# Fitting a nanobody to the helical face of a clostridial protein

The target, a four helix bundle protein from a Clostridia bacterium, presents helices on which aliphatic side chains and a tryptophan lie among charged groups. A binder must cover the nonpolar surface without leaving those charges stranded, away from both water and a partner.

Target sequence: MKKTPINKYSEIVEQCKQALTVIILSADIIRTRETLSPEGEKCLKEITSQAWRINRELKKGESKKKKKETLLTSSRKSI

Starting nanobody (VHH): DVQLQASGGGSVQAGGSLRLSCVASQNLSDFIVLGWYRQVPGSQRERVALIVLDAPHYAGSVEGRFTISRDNAKNSIYLQMNNLKPEDSAVYYCRASRDDAYWGQGTQVTVSS

This is the structural model for those sequences.
Amino acid sequence: MKKTPINKYSEIVEQCKQALTVIILSADIIRTRETLSPEGEKCLKEITSQAWRINRELKKGESKKKKKETLLTSSRKSI
Amino acid sequence: DVQLQASGGGSVQAGGSLRLSCVASQNLSDFIVLGWYRQVPGSQRERVALIVLDAPHYAGSVEGRFTISRDNAKNSIYLQMNNLKPEDSAVYYCRASRDDAYWGQGTQVTVSS
Repeated sequence: MKKTPINKYSEIVEQCKQALTVIILSADIIRTRETLSPEGEKCLKEITSQAWRINRELKKGESKKKKKETLLTSSRKSI
Repeated sequence: DVQLQASGGGSVQAGGSLRLSCVASQNLSDFIVLGWYRQVPGSQRERVALIVLDAPHYAGSVEGRFTISRDNAKNSIYLQMNNLKPEDSAVYYCRASRDDAYWGQGTQVTVSS
């Protein structure tokens, strides 16, 4: 039985989004403020690309979680 | 390739307001950074306001005075600038990034005391 509380899952997702935000913002600032070698530019592009992919996976999980949360809320309110 | 066109700059007195607009040549929904940098001649571009992962983030010097927003239906990003100060005078550039990054051409904002 999957007993992970919906609130704990949402908290983990929000913590992951906060970390991703720092990664993305820091990479963007570095790309705009520093003169980078071609290898440095490639590394930051890869970091940004991976952050984007992680965000997509988090959004997929949130959509499934929202659907389950709505169902659970409706059950608790049924009278 | 994404093209960004910025507009809405101009001259205002201190305490005034301006609204900047940036129109993209394609849909912005898959971009992870959208927003505005600014530059004074001789200095590096500095962050002003960015939407990062769908949430707004502001430089401390503009927080409470500037508001960033987006309209996905119009492929547009906006910067509402209130209570403008002479130190806000700069060329403002819109930026959009995913794995690649794009700049618009600048729009001049001049705030006179």

All structures here are computed, and each edit's effect is inferred from a model's assessment of the interface, not measured. Numbering is sequential along each chain, not by an antibody scheme. Every design edits the incumbent, the best nanobody so far, and is compared with it.

## Aspartate 100 to proline

Asp100, in the binder's CDR3, forms a salt bridge with target Lys45. Proline is predicted to destabilize the complex and is discarded. It makes no lasting target contact, so the lost charge pair is a likely cause, though proline also constrains the backbone.

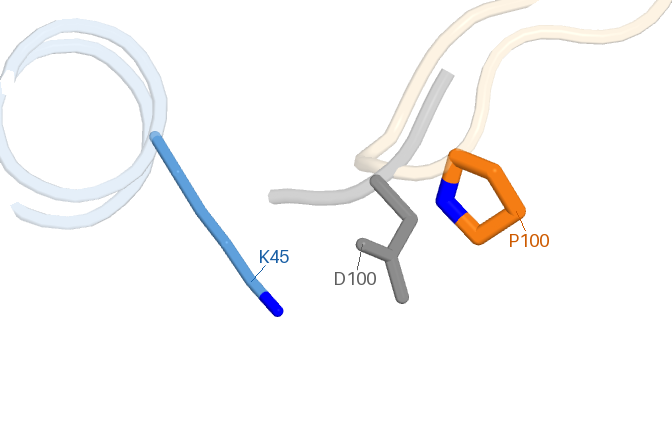
Aspartate 100 to proline near target Lys45, with the old side chain gray, the new one orange and target residues blue. These views use one predicted model apiece and draw its polar contacts as dashes; a bond that most other predictions lack is treated as absent in the text.

## Arginine 98 to leucine

Arg98 of CDR3 lies against target Trp52. With leucine, predicted stability is about the same, and the incumbent stays. Leu98 only grazes target Arg31, Thr48 and Trp52, suggesting that the arginine's contact is dispensable here.

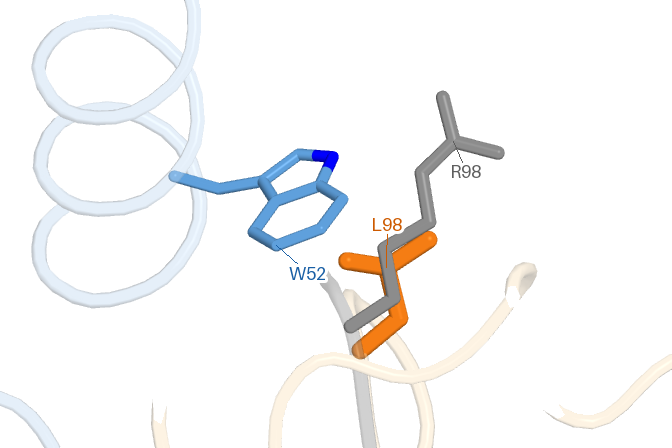
Arginine 98 to leucine beside target Trp52.

## Arginine 98 to glycine and aspartate 99 to glutamate

Next to the binder's Arg98 and its contact with target Trp52, Asp99 rests on target Lys45 and Ser49. The pair of edits makes little predicted difference and is not kept. Gly98 scarcely reaches the target, while Glu99 retains Lys45 and gains a backbone hydrogen bond to target Arg31, which may compensate.

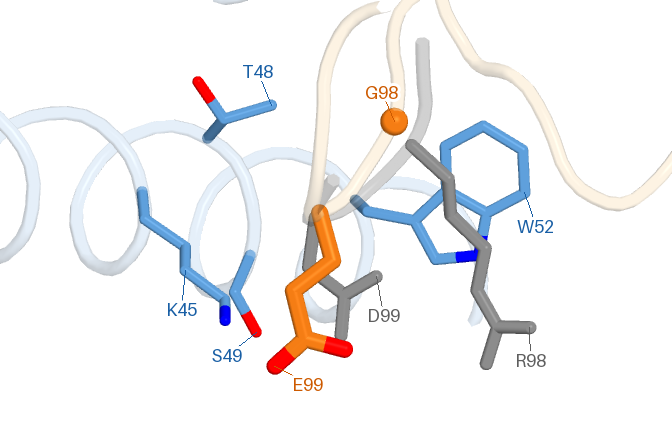
Arginine 98 to glycine and aspartate 99 to glutamate, with target Lys45, Thr48, Ser49 and Trp52.

## Leucine 53 to lysine and arginine 95 to glycine

Leu53 of CDR2 covers target Leu20, Ile24 and Asn55. Arg95 of CDR3 forms a salt bridge with target Asp28 and touches Thr32, close to the like-charged Arg31. Together, the edits are predicted to destabilize the complex greatly and are dropped. No reliable binding geometry emerges. A charge introduced at a nonpolar patch or the lost salt bridge could be responsible.

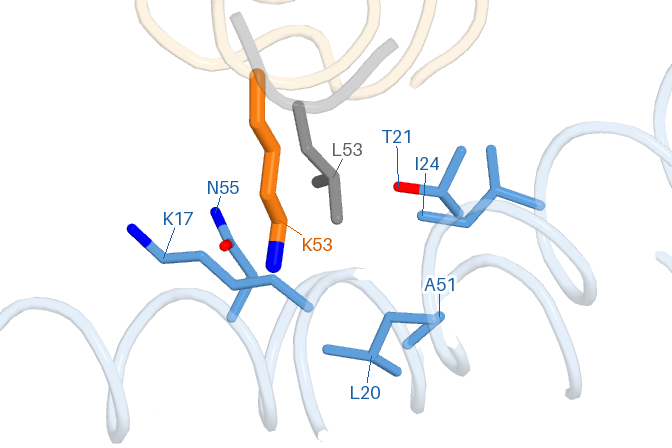
Leucine 53 to lysine, overlaid on the earlier design's pose, with target Leu20, Thr21, Ile24 and Asn55.

## Histidine 57 to asparagine and aspartate 99 to glutamate

His57 of CDR2 contacts target Thr21, and the binder's Asp99 meets target Lys45 and Ser49. Predicted stability hardly moves, so neither edit is retained. Asn57 merely brushes target Leu25, and Glu99 again makes a backbone hydrogen bond to target Arg31. Neither original side chain appears essential.

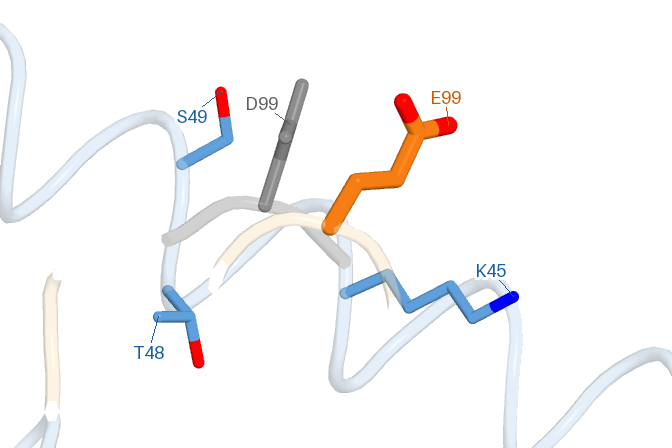
Aspartate 99 to glutamate, with target Lys45, Thr48 and Ser49.

## Alanine 101 to proline

Ala101 of CDR3 makes only glancing contact with target Arg31. Proline is predicted to leave the complex about as stable, and the incumbent stands. Its ring rests against Arg31, but this contact apparently adds little.

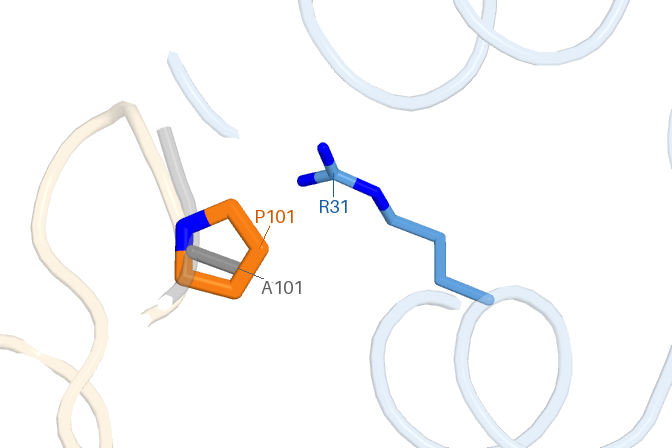
Alanine 101 to proline beside target Arg31.

## Aspartate 30 to arginine

Asp30 of CDR1 makes a backbone hydrogen bond with target Trp52. The charge reversal is neutral in the prediction and is not adopted. Arg30 finds no consistent partner, but hydrogen bonds appear from binder Ser97 to target Asp28 and from the binder's Asp99 backbone to target Arg31, perhaps offsetting the loss.

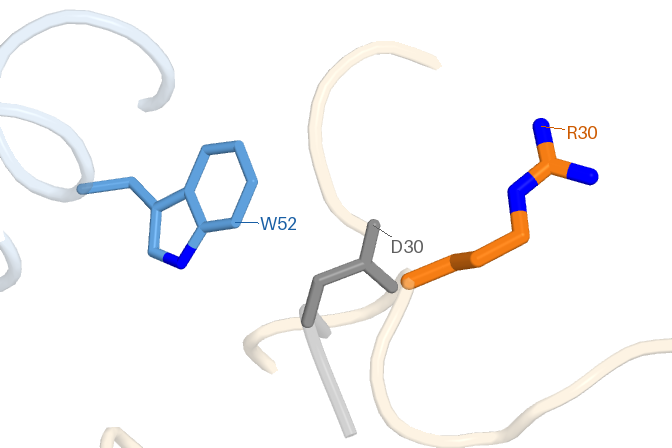
Aspartate 30 to arginine near target Trp52.

## Aspartate 54 to glutamate and arginine 98 to asparagine

Asp54 of CDR2 pairs with target Lys59, while binder Arg98 leans on target Trp52. No appreciable change in stability is predicted, and both edits are set aside. Glu54 keeps the salt bridge and Asn98 the tryptophan contact, which probably explains the tolerance.

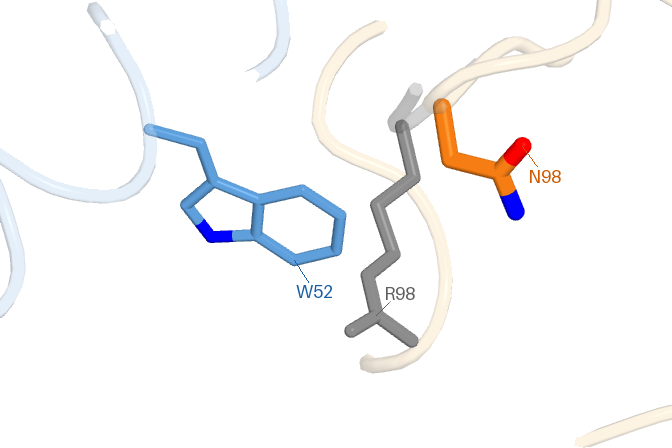
Arginine 98 to asparagine beside target Trp52.

## Isoleucine 32 to alanine

Ile32 of CDR1 sits against target Ile24, Thr48 and Trp52. Alanine is predicted to stabilize the complex, and this design becomes the incumbent. Ala32 gives up Thr48 but still reaches Ile24 and Trp52. Binder Gln44 and Arg45 gain hydrogen bonds to target Arg33, and binder Ser97 to target Asp28. These bonds also arose in neutral designs, so they are an incomplete explanation; the smaller side chain may let the surfaces settle together more easily.

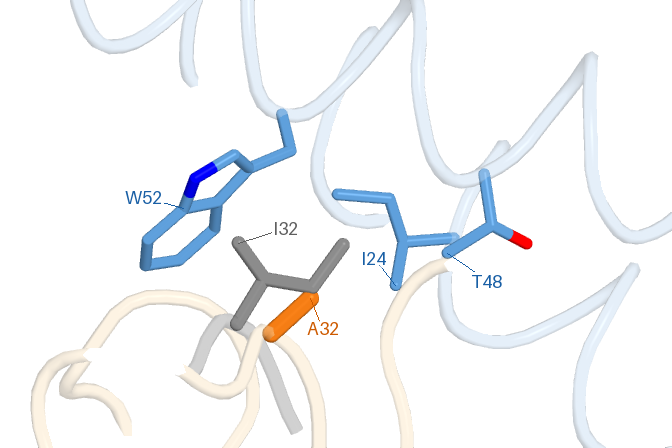
Isoleucine 32 to alanine among target Ile24, Thr48 and Trp52.

## Arginine 95 to asparagine

Binder Arg95 still holds its salt bridge to target Asp28 and its contact with Thr32. A large destabilization is predicted for asparagine, which is rejected. The model cannot place the nanobody with confidence. A short, neutral amide presumably cannot replace the long cation, and losing Arg95 may likewise have sufficed to undo the earlier design containing Gly95.

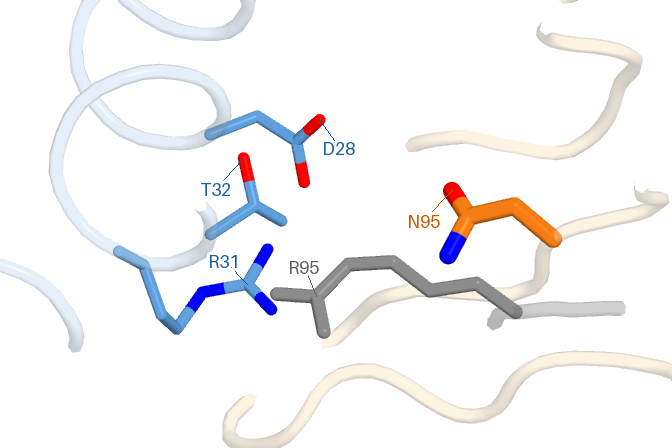
Arginine 95 to asparagine, with target Asp28, Arg31 and Thr32.

## Leucine 53 to glutamate and arginine 98 to lysine

Binder Leu53 now contacts target Leu20, Ile24, Trp52 and Asn55. Binder Arg98 touches Trp52 and makes a backbone hydrogen bond to target Arg31. These edits are predicted to destabilize the complex, leaving the incumbent in place. Lys98 preserves the arginine's contacts. Glu53 hydrogen-bonds to Trp52 and Asn55 but loses Leu20, and binder Ala32 parts from Ile24. The likelier culprit is glutamate, whose hydrogen bonds may not repay the cost of desolvating a charge.

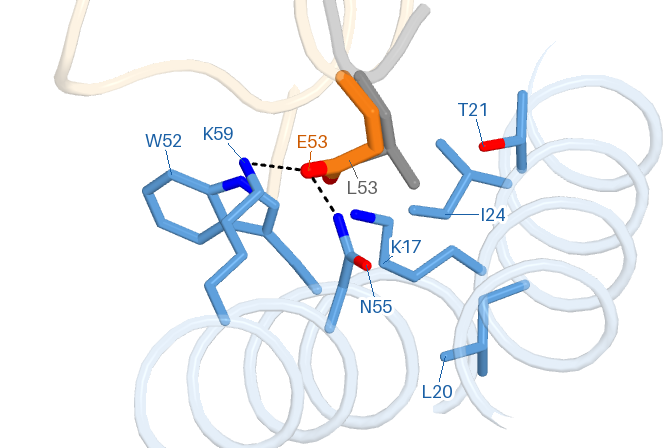
Leucine 53 to glutamate, with target Leu20, Ile24, Trp52 and Asn55.

## Serine 29 to aspartate and histidine 57 to leucine

Ser29 of CDR1 skims target Trp52, and binder His57 contacts target Thr21. The combination is predicted to stabilize the complex, and both edits join Ala32 in the incumbent. Asp29 remains peripheral, whereas Leu57 lies against target Leu25 and framework Arg47 gains contact with target Ile29, although some hydrogen bonding to target Arg33 is lost. Better nonpolar coverage is a plausible reason, but neither edit is tested alone.

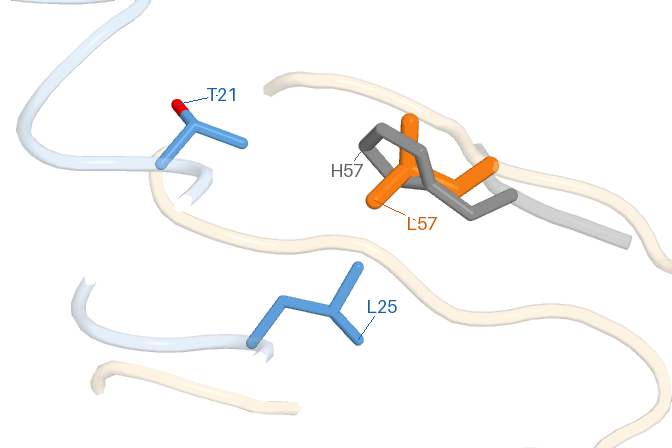
Histidine 57 to leucine, with target Thr21 and Leu25.

## Arginine 95 to glutamine

In this incumbent too, binder Arg95 pairs with target Asp28 and touches Thr32. Glutamine is predicted to destabilize the complex severely and is discarded. Gln95 makes only faint contact with target Asp28 and Arg31, and the hydrogen bonds from binder Ser97 and Asp99 disappear. Binder Arg47 forms a salt bridge to Asp28 without rescuing the design, suggesting that the position of the cation matters.

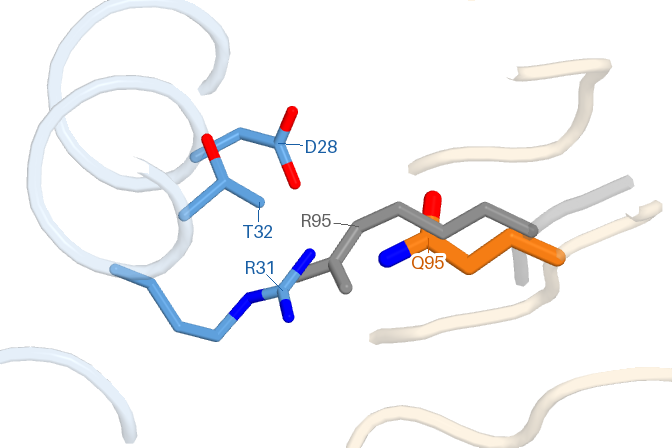
Arginine 95 to glutamine, with target Asp28, Arg31 and Thr32.

## Arginine 98 to glycine and alanine 101 to threonine

Binder Arg98 contacts target Trp52 and, through a backbone hydrogen bond, Arg31, which binder Ala101 only grazes. The prediction is a much less stable complex, so neither edit is kept. Gly98 loses both interactions, and Thr101 adds no firm contact. Because Gly98 was tolerated earlier alongside Glu99, the contacts alone do not explain this result. The branched threonine, the changed background or their combination with a flexible glycine could be responsible.

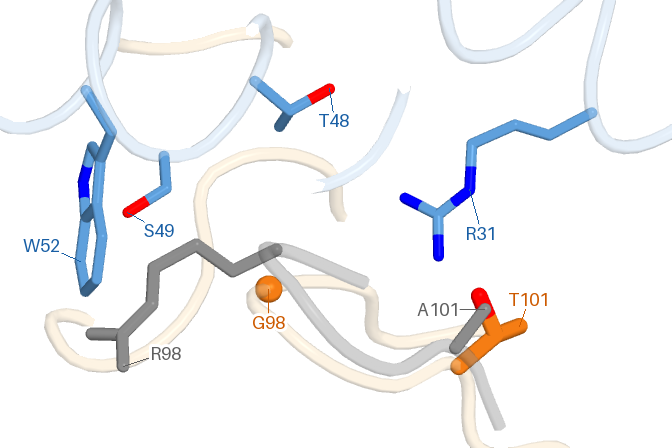
Arginine 98 to glycine and alanine 101 to threonine, with target Arg31, Thr48, Ser49 and Trp52.

## Valine 33 to leucine

Val33 of CDR1 rests against target Asp28. Leucine leaves predicted stability essentially level and is not carried forward. It also reaches target Ile24, but binder Ser97 and Arg98 lose hydrogen bonds to the target, so gains and losses may cancel.

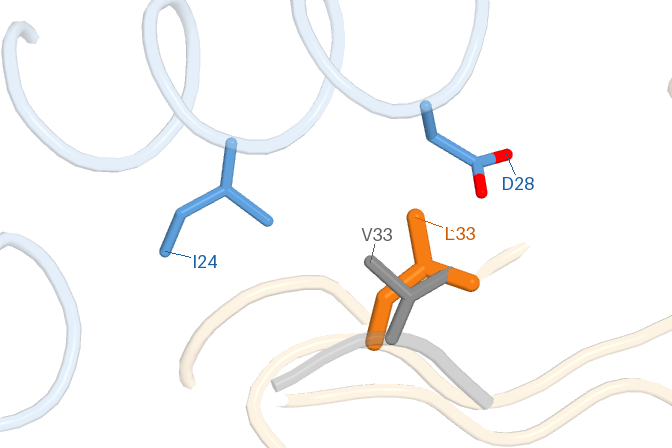
Valine 33 to leucine, with target Ile24 and Asp28.

## Arginine 98 to lysine

Binder Arg98 lies on target Trp52 and makes a backbone hydrogen bond to target Arg31. Lysine is predicted neither to stabilize nor to destabilize the complex appreciably, and the incumbent remains. Both contacts survive, supporting the inference that Glu53 caused the earlier loss when paired with Lys98.

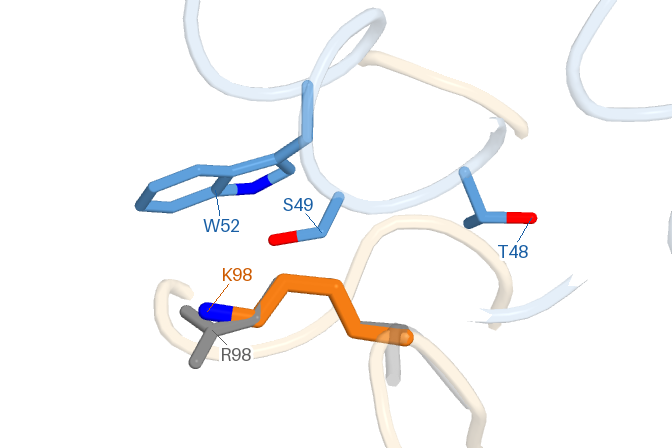
Arginine 98 to lysine, with target Thr48, Ser49 and Trp52.

## The resulting complex

The best design carries serine 29 to aspartate, isoleucine 32 to alanine and histidine 57 to leucine. Its complex is predicted to be far more stable than the starting one, although the modelled interface is only moderately certain.

Final nanobody: DVQLQASGGGSVQAGGSLRLSCVASQNLDDFAVLGWYRQVPGSQRERVALIVLDAPLYAGSVEGRFTISRDNAKNSIYLQMNNLKPEDSAVYYCRASRDDAYWGQGTQVTVSS

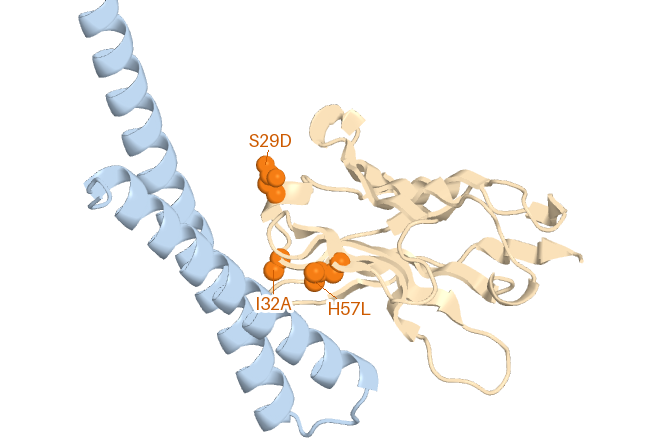
The whole final complex, with the target pale blue, the binder pale orange and side chains that differ from the start as orange spheres.

## What the target wants from a binder

The predictions most clearly favor arginine at binder position 95, opposite target Asp28, which binder Tyr37 and Ser97 also engage through hydrogen bonds. They favor nonpolar cover for target Leu20, Ile24, Leu25 and Trp52: a small alanine at binder position 32, leucine at 53 and probably leucine at 57, whose benefit is seen only together with Asp29. Acidic residues at binder positions 54 and 100 complement target Lys59 and Lys45, with better evidence for the importance of 100.

Binder positions 30, 98 and 99 accept some variation without predicted gain. The changes to avoid are neutral replacements for Arg95, proline at 100, the pairing of Gly98 with Thr101 and, probably, a charged side chain at 53.